The target is an ArsR-family DNA-binding transcriptional regulator from Rhodococcus.

Target sequence: MPEQHTEIRRPSLPLADVLKALGDPTRLEIIRQMSVDGEVACTTLEKTLHVSKATISYHIKTLHNVDLVTIRKEGRFYFYALRADALEAYVPGFSAHLRTLPRI

Starting nanobody, numbered sequentially rather than by an antibody scheme: QVQLQESGGGLVQAGGSLRLSCAASGSLSGINTMGWYRQAPGKQRELVAAITDLGSTNYANSVKGRFTISRDNAANTVYLQMNSLKPEDTAVYYCNVIDFLDDGPLEDYWGQGTQVTVSS

Modelled complex:
Amino acid sequence: MPEQHTEIRRPSLPLADVLKALGDPTRLEIIRQMSVDGEVACTTLEKTLHVSKATISYHIKTLHNVDLVTIRKEGRFYFYALRADALEAYVPGFSAHLRTLPRI
Amino acid sequence: QVQLQESGGGLVQAGGSLRLSCAASGSLSGINTMGWYRQAPGKQRELVAAITDLGSTNYANSVKGRFTISRDNAANTVYLQMNSLKPEDTAVYYCNVIDFLDDGPLEDYWGQGTQVTVSS
């Protein structure tokens, strides 16, 4: 049977749009924090980034629009989860490399 | 400012199926996540499934392969098709919408819940 690699194609958005979403120091740090345990609480990001919930929501919206994050609630707290499979498909090795860098 | 109307719950025998629906009305932006959560007696509310306005889905491991979330963006309606139901799926199921605001933090809205009971 022929190989069906084309039906397993990973990127569904233009790479340039994904790279624009990644091209911000705050969003890179959010991704790094999400990559540790697969998700991060909004309250943790407020504390470590020293920014408001509204600023965090703006950055999460940008990542959401390129399909890199999902959101869930636990009680009154938001948790942001990295779609690690999507990020790996767009930019292989990115999250692992990001964890090795000092500060972004 | 968003109202959620759930329907489709009930009593069903193990192995059976149910389909939940939730229509959102009011001022919902086009950038949002809709989902279903459940709470069994004595347990915390947990995510069952979520779906973004872009169609990406997230499922709890306990329901993968049995439940399917879908949405109709034009109707602002989210659905949960629940197949191969088990007694441990017994819970109150809550519709949830997490809405992105242009200038503010996220807002979230909850339905009143619909009971799903799976008899053995």
């Amino acid at each position: 049977m022929p190989e069906q690699h084309t039906e397993i194609r990973r990127p569904s958005l233009p790479l340039a749009d994904v790279l624009k979403a990644l091209g911000d120091p705050t969003r890179l740090e959010i991704i790094r924090q999400m990559s540790v345990d697969g998700e991060v609480a909004c309250t943790t990001l407020e504390k470590t980034l020293h920014v408001s919930k509204a600023t965090i929501s703006y950055h999460i919206k940008t990542l959401h629009n390129v399909d890199l994050v999902t959101i869930r609630k636990e009680g009154r707290f938001y948790f942001y989860a990295l779609r690690a499979d999507a990020l790996e498909a767009y930019v292989p090795g990115f999250s692992a490399h990001l964890r090795t860098l000092p500060r972004i | 400012q968003v109202q959620l109307q759930e329907s489709g719950g009930g009593l069903v025998q193990a192995g059976g199926s149910l389909r939940l629906s939730c229509a959102a009305s009011g001022s919902l932006s086009g950038i949002n996540t809709m989902g279903w959560y459940r709470q069994a007696p004595g347990k915390q509310r947990e995510l069952v499934a979520a779906i973004t306005d872009l169609g990406s889905t997230n499922y709890a491991n306990s329901v993968k392969g049995r439940f399917t979330i879908s949405r109709d963006n034009a109707a602002n309606t989210v659905y949960l098709q629940m197949n191969s139901l088990k007694p441990e799926d017994t819970a109150v199921y809550y519709c949830n919408v997490i809405d992105f605001l242009d200038d503010g933090p996220l807002e979230d809205y909850w339905g009143q819940g619909t009971q799903v009971t799976v008899s053995s």

All structures and effects on binding described here are computer predictions, not measurements.

The first step is F100D/D108E, both in the binder's CDR3. Phe100 rests against the target's Ile60, Lys61, His64 and Ile71, while Asp108 forms a salt bridge with target Lys73 and a hydrogen bond with Tyr78. The variant is expected to be a far weaker binder, and no reliable complex emerges. A charge in a largely nonpolar site is a likely cause, though the longer Glu108 may contribute.

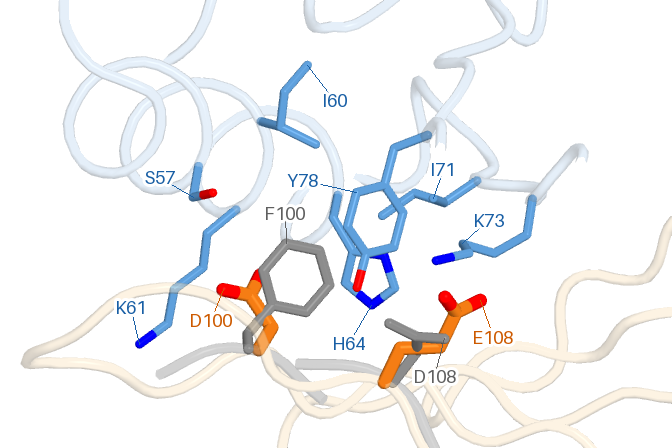
F100D/D108E near target Ile60, Ile71 and Lys73, with old side chains gray, new ones orange and target residues blue. These views use one predicted model apiece and draw its polar contacts as dashes; a bond that most other predictions lack is treated as absent in the text.

L54Y/I98R/F100S, again made on the starting design, replaces Phe100 along with Leu54, which touches target Asp67, and Ile98, which lies against target Ile71 and Tyr78. A much weaker binder is expected. Its placement is uncertain, plausibly because two hydrophobic side chains covering target Ile71 turn polar at once.

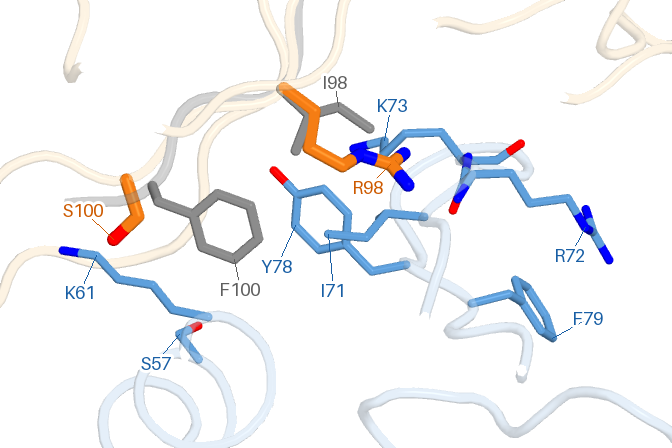
I98R/F100S near target Lys61, Ile71 and Tyr78.

In T52N/G104N/P105S, the outgoing Thr52 sits against target His64, while Gly104 and Pro105 only graze target Ala54 and Ser57. This variant is expected to be a far stronger binder and becomes the best design so far. Asn52 hydrogen-bonds to target Asp67, and Asn104 lies against target Tyr58 and hydrogen-bonds to Lys61; Ser105 stays peripheral. Binder Ile98 also reaches target Arg72. These gains apparently outweigh a lost salt bridge between binder Asp102 and target Lys61.

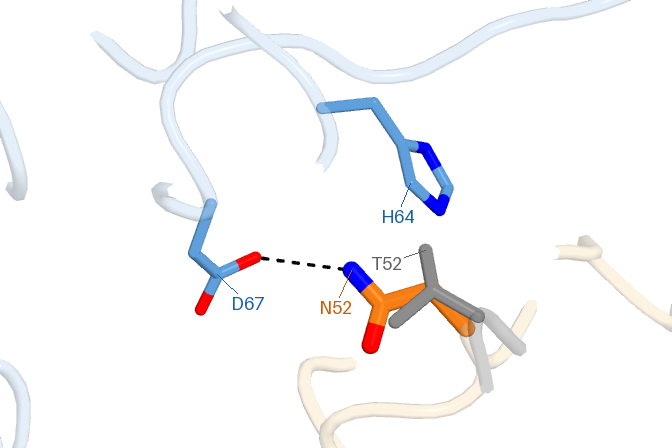
T52N beside target His64 and Asp67.

On that background, F100Y/L106F alters Phe100, still seated by target Ile60 and Ile71, and Leu106, which contacts target Tyr78 and Tyr80. The expectation is a far weaker binder, with no dependable binding mode. Both mutations look conservative, but closely fitted sites may lack room for an added hydroxyl or a new ring.

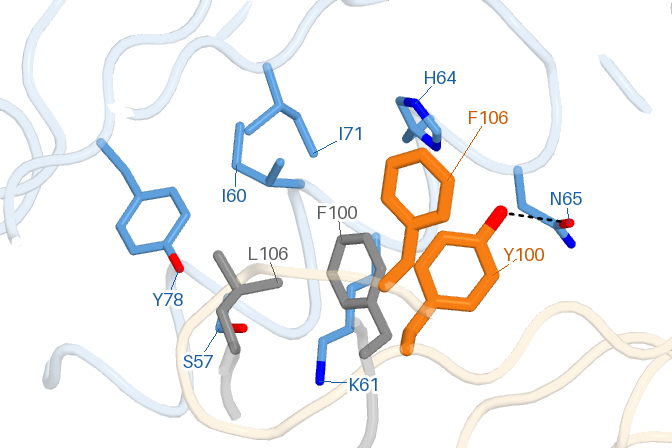
F100Y/L106F among target Ile60, His64, Ile71 and Tyr78.

D53S replaces a CDR2 aspartate that hydrogen-bonds to target His64. The result is expected to be a weaker binder. Ser53 makes no lasting contact, probably being too short to reach the histidine, and a new contact between binder Ile31 and target Asn65 does not compensate.

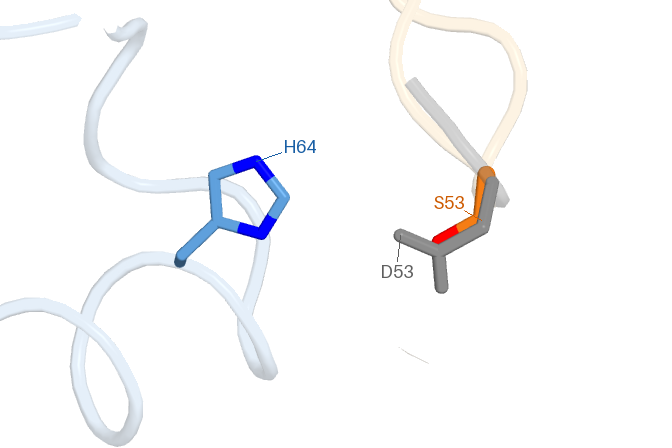
D53S beside target His64.

Nearby, S56D changes a serine that hydrogen-bonds to target Asp67. This is expected to make a much weaker binder than the best design so far. No convincing complex forms, and repulsion between the neighboring carboxylates is a reasonable explanation.

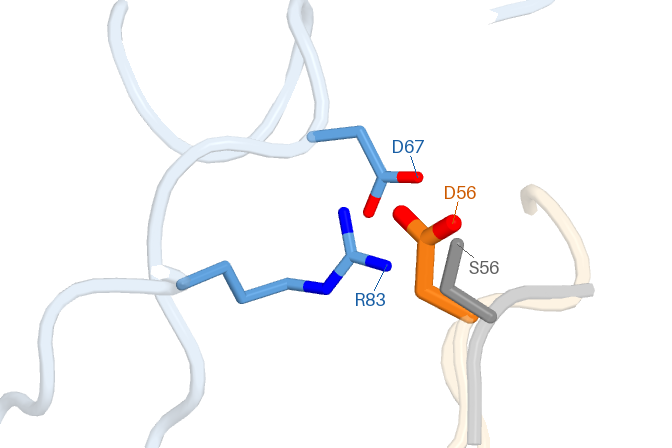
S56D with target Asp67 and Arg83.

I31Y moves to CDR1, where Ile31 leans on target His64 in the best design so far. A weaker binder is expected. Tyr31 contacts target Lys61 and Asn65 instead, suggesting that the ring does not fit where isoleucine sits.

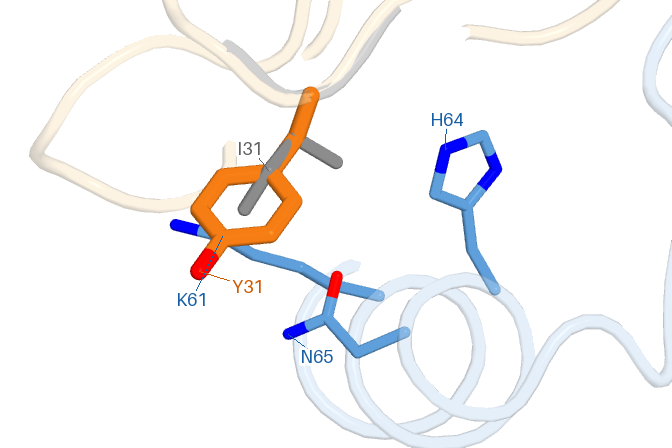
I31Y with target Lys61, His64 and Asn65.

The step D53S/S105G/D108N involves Asp53, bonded to target His64; Ser105, which brushes target Ser57; and Asp108, the partner of target Lys73 and Tyr78. The variant is expected to be a far weaker binder and cannot be placed reliably. D53S is already unfavorable alone, and removing the charge that pairs with target Lys73 or loosening the loop with glycine may add to the cost.

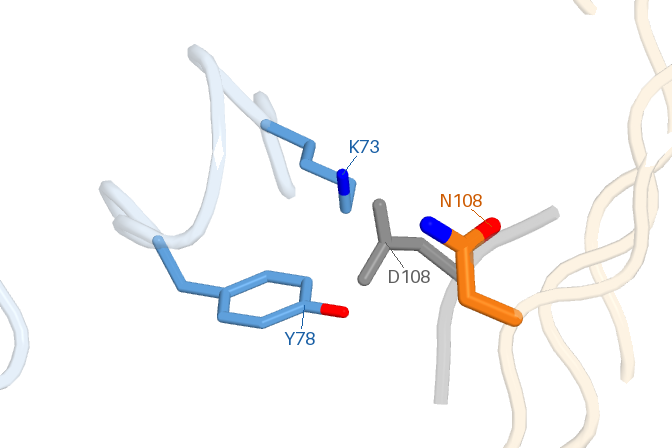
D108N beside target Lys73 and Tyr78.

N32G/S56N/N104Q spans all three binder loops. Asn32 scarcely reaches target His64, Ser56 bonds to target Asp67, and Asn104 engages target Tyr58 and Lys61. The combination is expected to give a much weaker binder, without a well-defined complex. Longer side chains at 56 and 104 could misalign their hydrogen bonds, but the individual effects cannot be separated.

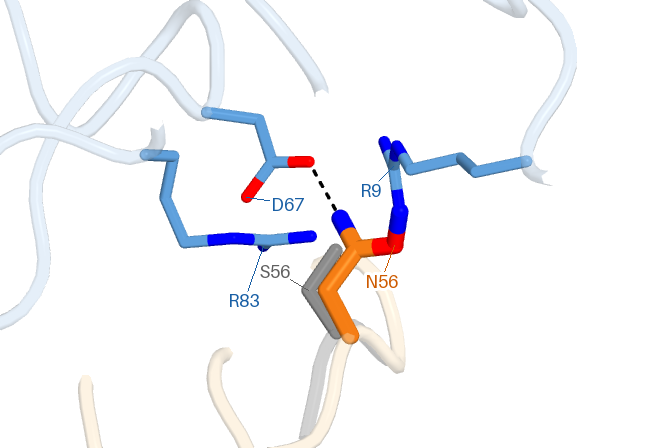
S56N near target Arg9, Asp67 and Arg83.

N52T restores the original threonine in place of the asparagine bonded to target Asp67. The reverted design is expected to be a weaker binder. Thr52 settles back against target His64 without that bond, and binder Trp110 loses contact with target Lys73. By isolating one mutation from the earlier trio, this step indicates that Asn52 helps in its own right, probably through its amide's reach.

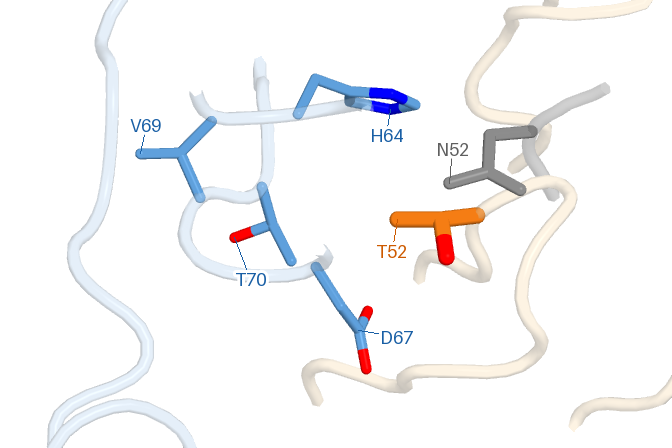
N52T among target His64, Asp67, Val69 and Thr70.

S56R puts a positive charge where serine bonds to target Asp67. The expected result is a far weaker binder, with no trustworthy placement. Although a salt bridge might seem available, target Arg10 and Arg83 are also nearby and may repel a long, positive side chain.

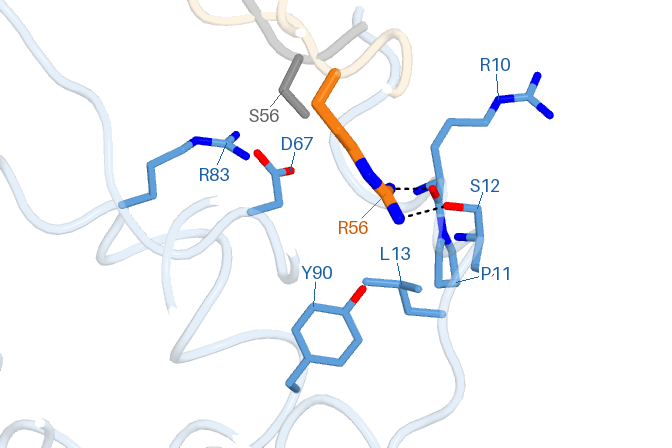
S56R near target Arg10, Asp67 and Arg83.

With I31F, phenylalanine replaces the isoleucine resting on target His64. This design is expected to be a much weaker binder, even though Phe31 touches target Lys61, His64 and Asn65. Aromatic bulk seems to suit this position poorly, but the contacts do not explain why phenylalanine fares worse than tyrosine.

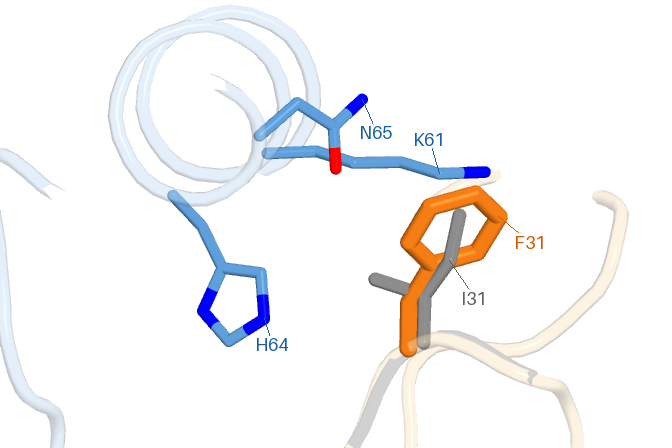
I31F with target Lys61, His64 and Asn65.

S56H exchanges the serine bonded to target Asp67 for histidine. The variant is expected to be about as strong a binder, and the best design so far keeps Ser56. His56 lies against target Asp67 and Arg83, perhaps offsetting the lost hydrogen bond. Since histidine can stay neutral, charge may matter more than size in the aspartate and arginine results.

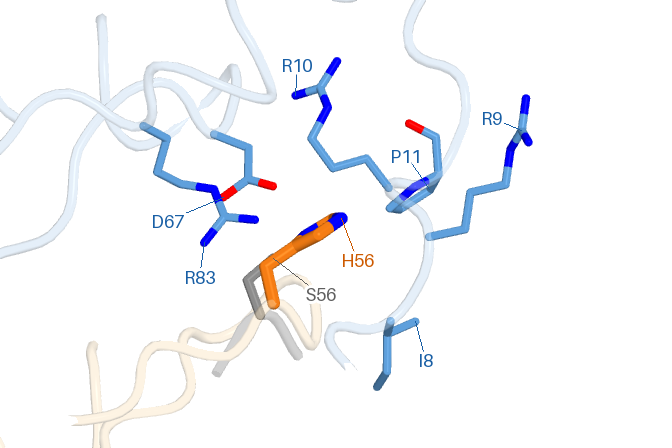
S56H near target Arg10, Asp67 and Arg83.

I31Q/S56Y changes both the isoleucine on target His64 and the serine bonded to target Asp67. A far weaker binder is expected, and its position on the target is unresolved. Glutamine may sacrifice a compact nonpolar contact, or tyrosine may crowd CDR2; neither is tested alone.

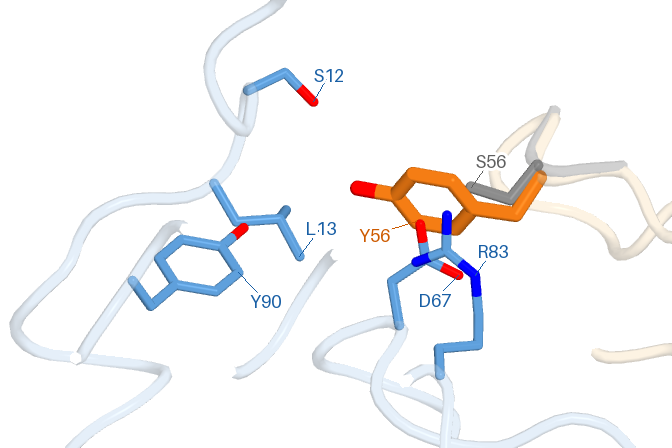
S56Y near target Leu13, Asp67, Arg83 and Tyr90.

I31V trims one carbon from the side chain touching target His64. The variant is expected to be a stronger binder and becomes the best design so far. Val31 contacts both Lys61 and His64 of the target. Together with the aromatic mutations, this suggests that a small branched group fits best against the helix.

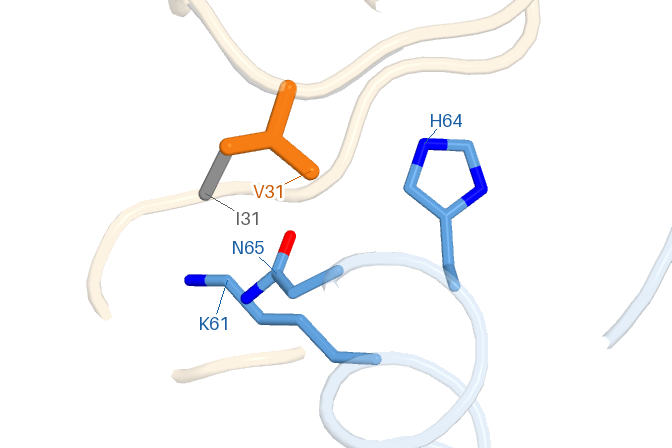
I31V with target Lys61, His64 and Asn65.

N32S/S56G shortens Asn32, which only skims target His64, and removes the serine side chain at the hydrogen bond to target Asp67. A stronger binder is expected, and both mutations are carried forward. Ser32 and Gly56 bond through their backbones to target His64 and Asp67, respectively. Binder Thr33 gains hydrogen bonds to target His64 and the backbone of Ile71, although Val31 loses target His64 and Trp110 loses target Lys73. The smaller residues may jointly let the loops settle closer.

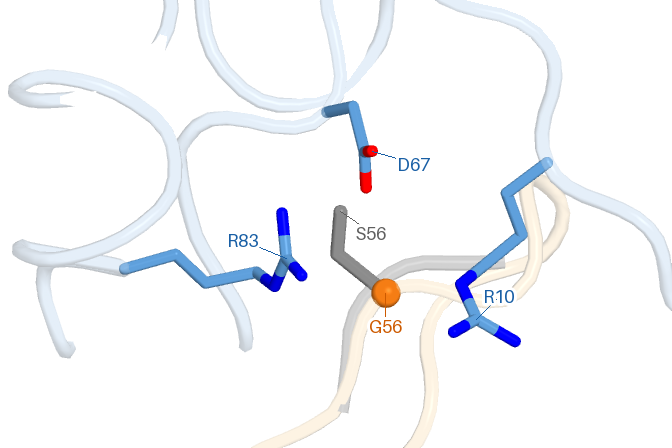
S56G near target Arg10, Asp67 and Arg83.

N58W replaces a CDR2 asparagine that hydrogen-bonds to target Thr70. It is expected to yield a weaker binder. Trp58 covers Thr70 without that bond. Binder Asn52 gains bonds to target His64 and Thr70, but Ser32 loses its bond to target His64 and Thr33 its hold on target Ile71, suggesting that the large ring shifts the fit of CDR1.

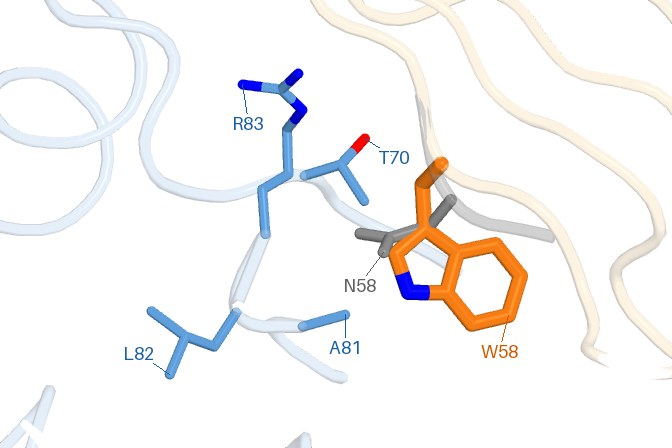
N58W near target Thr70, Ala81 and Arg83.

The best design overall carries I31V/N32S/T52N/S56G/G104N/P105S and is expected to be a far stronger binder than the starting nanobody.

Final sequence: QVQLQESGGGLVQAGGSLRLSCAASGSLSGVSTMGWYRQAPGKQRELVAAINDLGGTNYANSVKGRFTISRDNAANTVYLQMNSLKPEDTAVYYCNVIDFLDDNSLEDYWGQGTQVTVSS

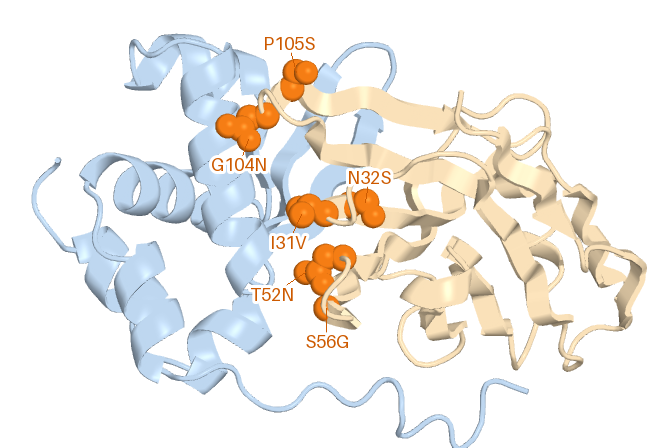
The final complex, with the target pale blue, the binder pale orange and side chains that differ from the start as orange spheres.

Against this target, the predictions favor a hydrophobic CDR3 center, with binder Ile98, Phe100 and Leu106 covering target Ile60, Ile71 and Tyr78, and Asp108 pairing with target Lys73. These binder positions are mutated only in combinations, so their individual importance is inferred. Around them, short polar side chains are favored: binder Asn52 for target Asp67, Asp53 for His64, Asn58 for Thr70 and probably Asn104 for Lys61.

The predictions also favor small binder residues near the target helix and the loop after it: valine at 31, and serine at 32 together with glycine at 56, both bonding through their backbones. They argue against aromatic rings at 31, aspartate or arginine at 56, tryptophan at 58, and combinations that make the hydrophobic center more polar or bulkier.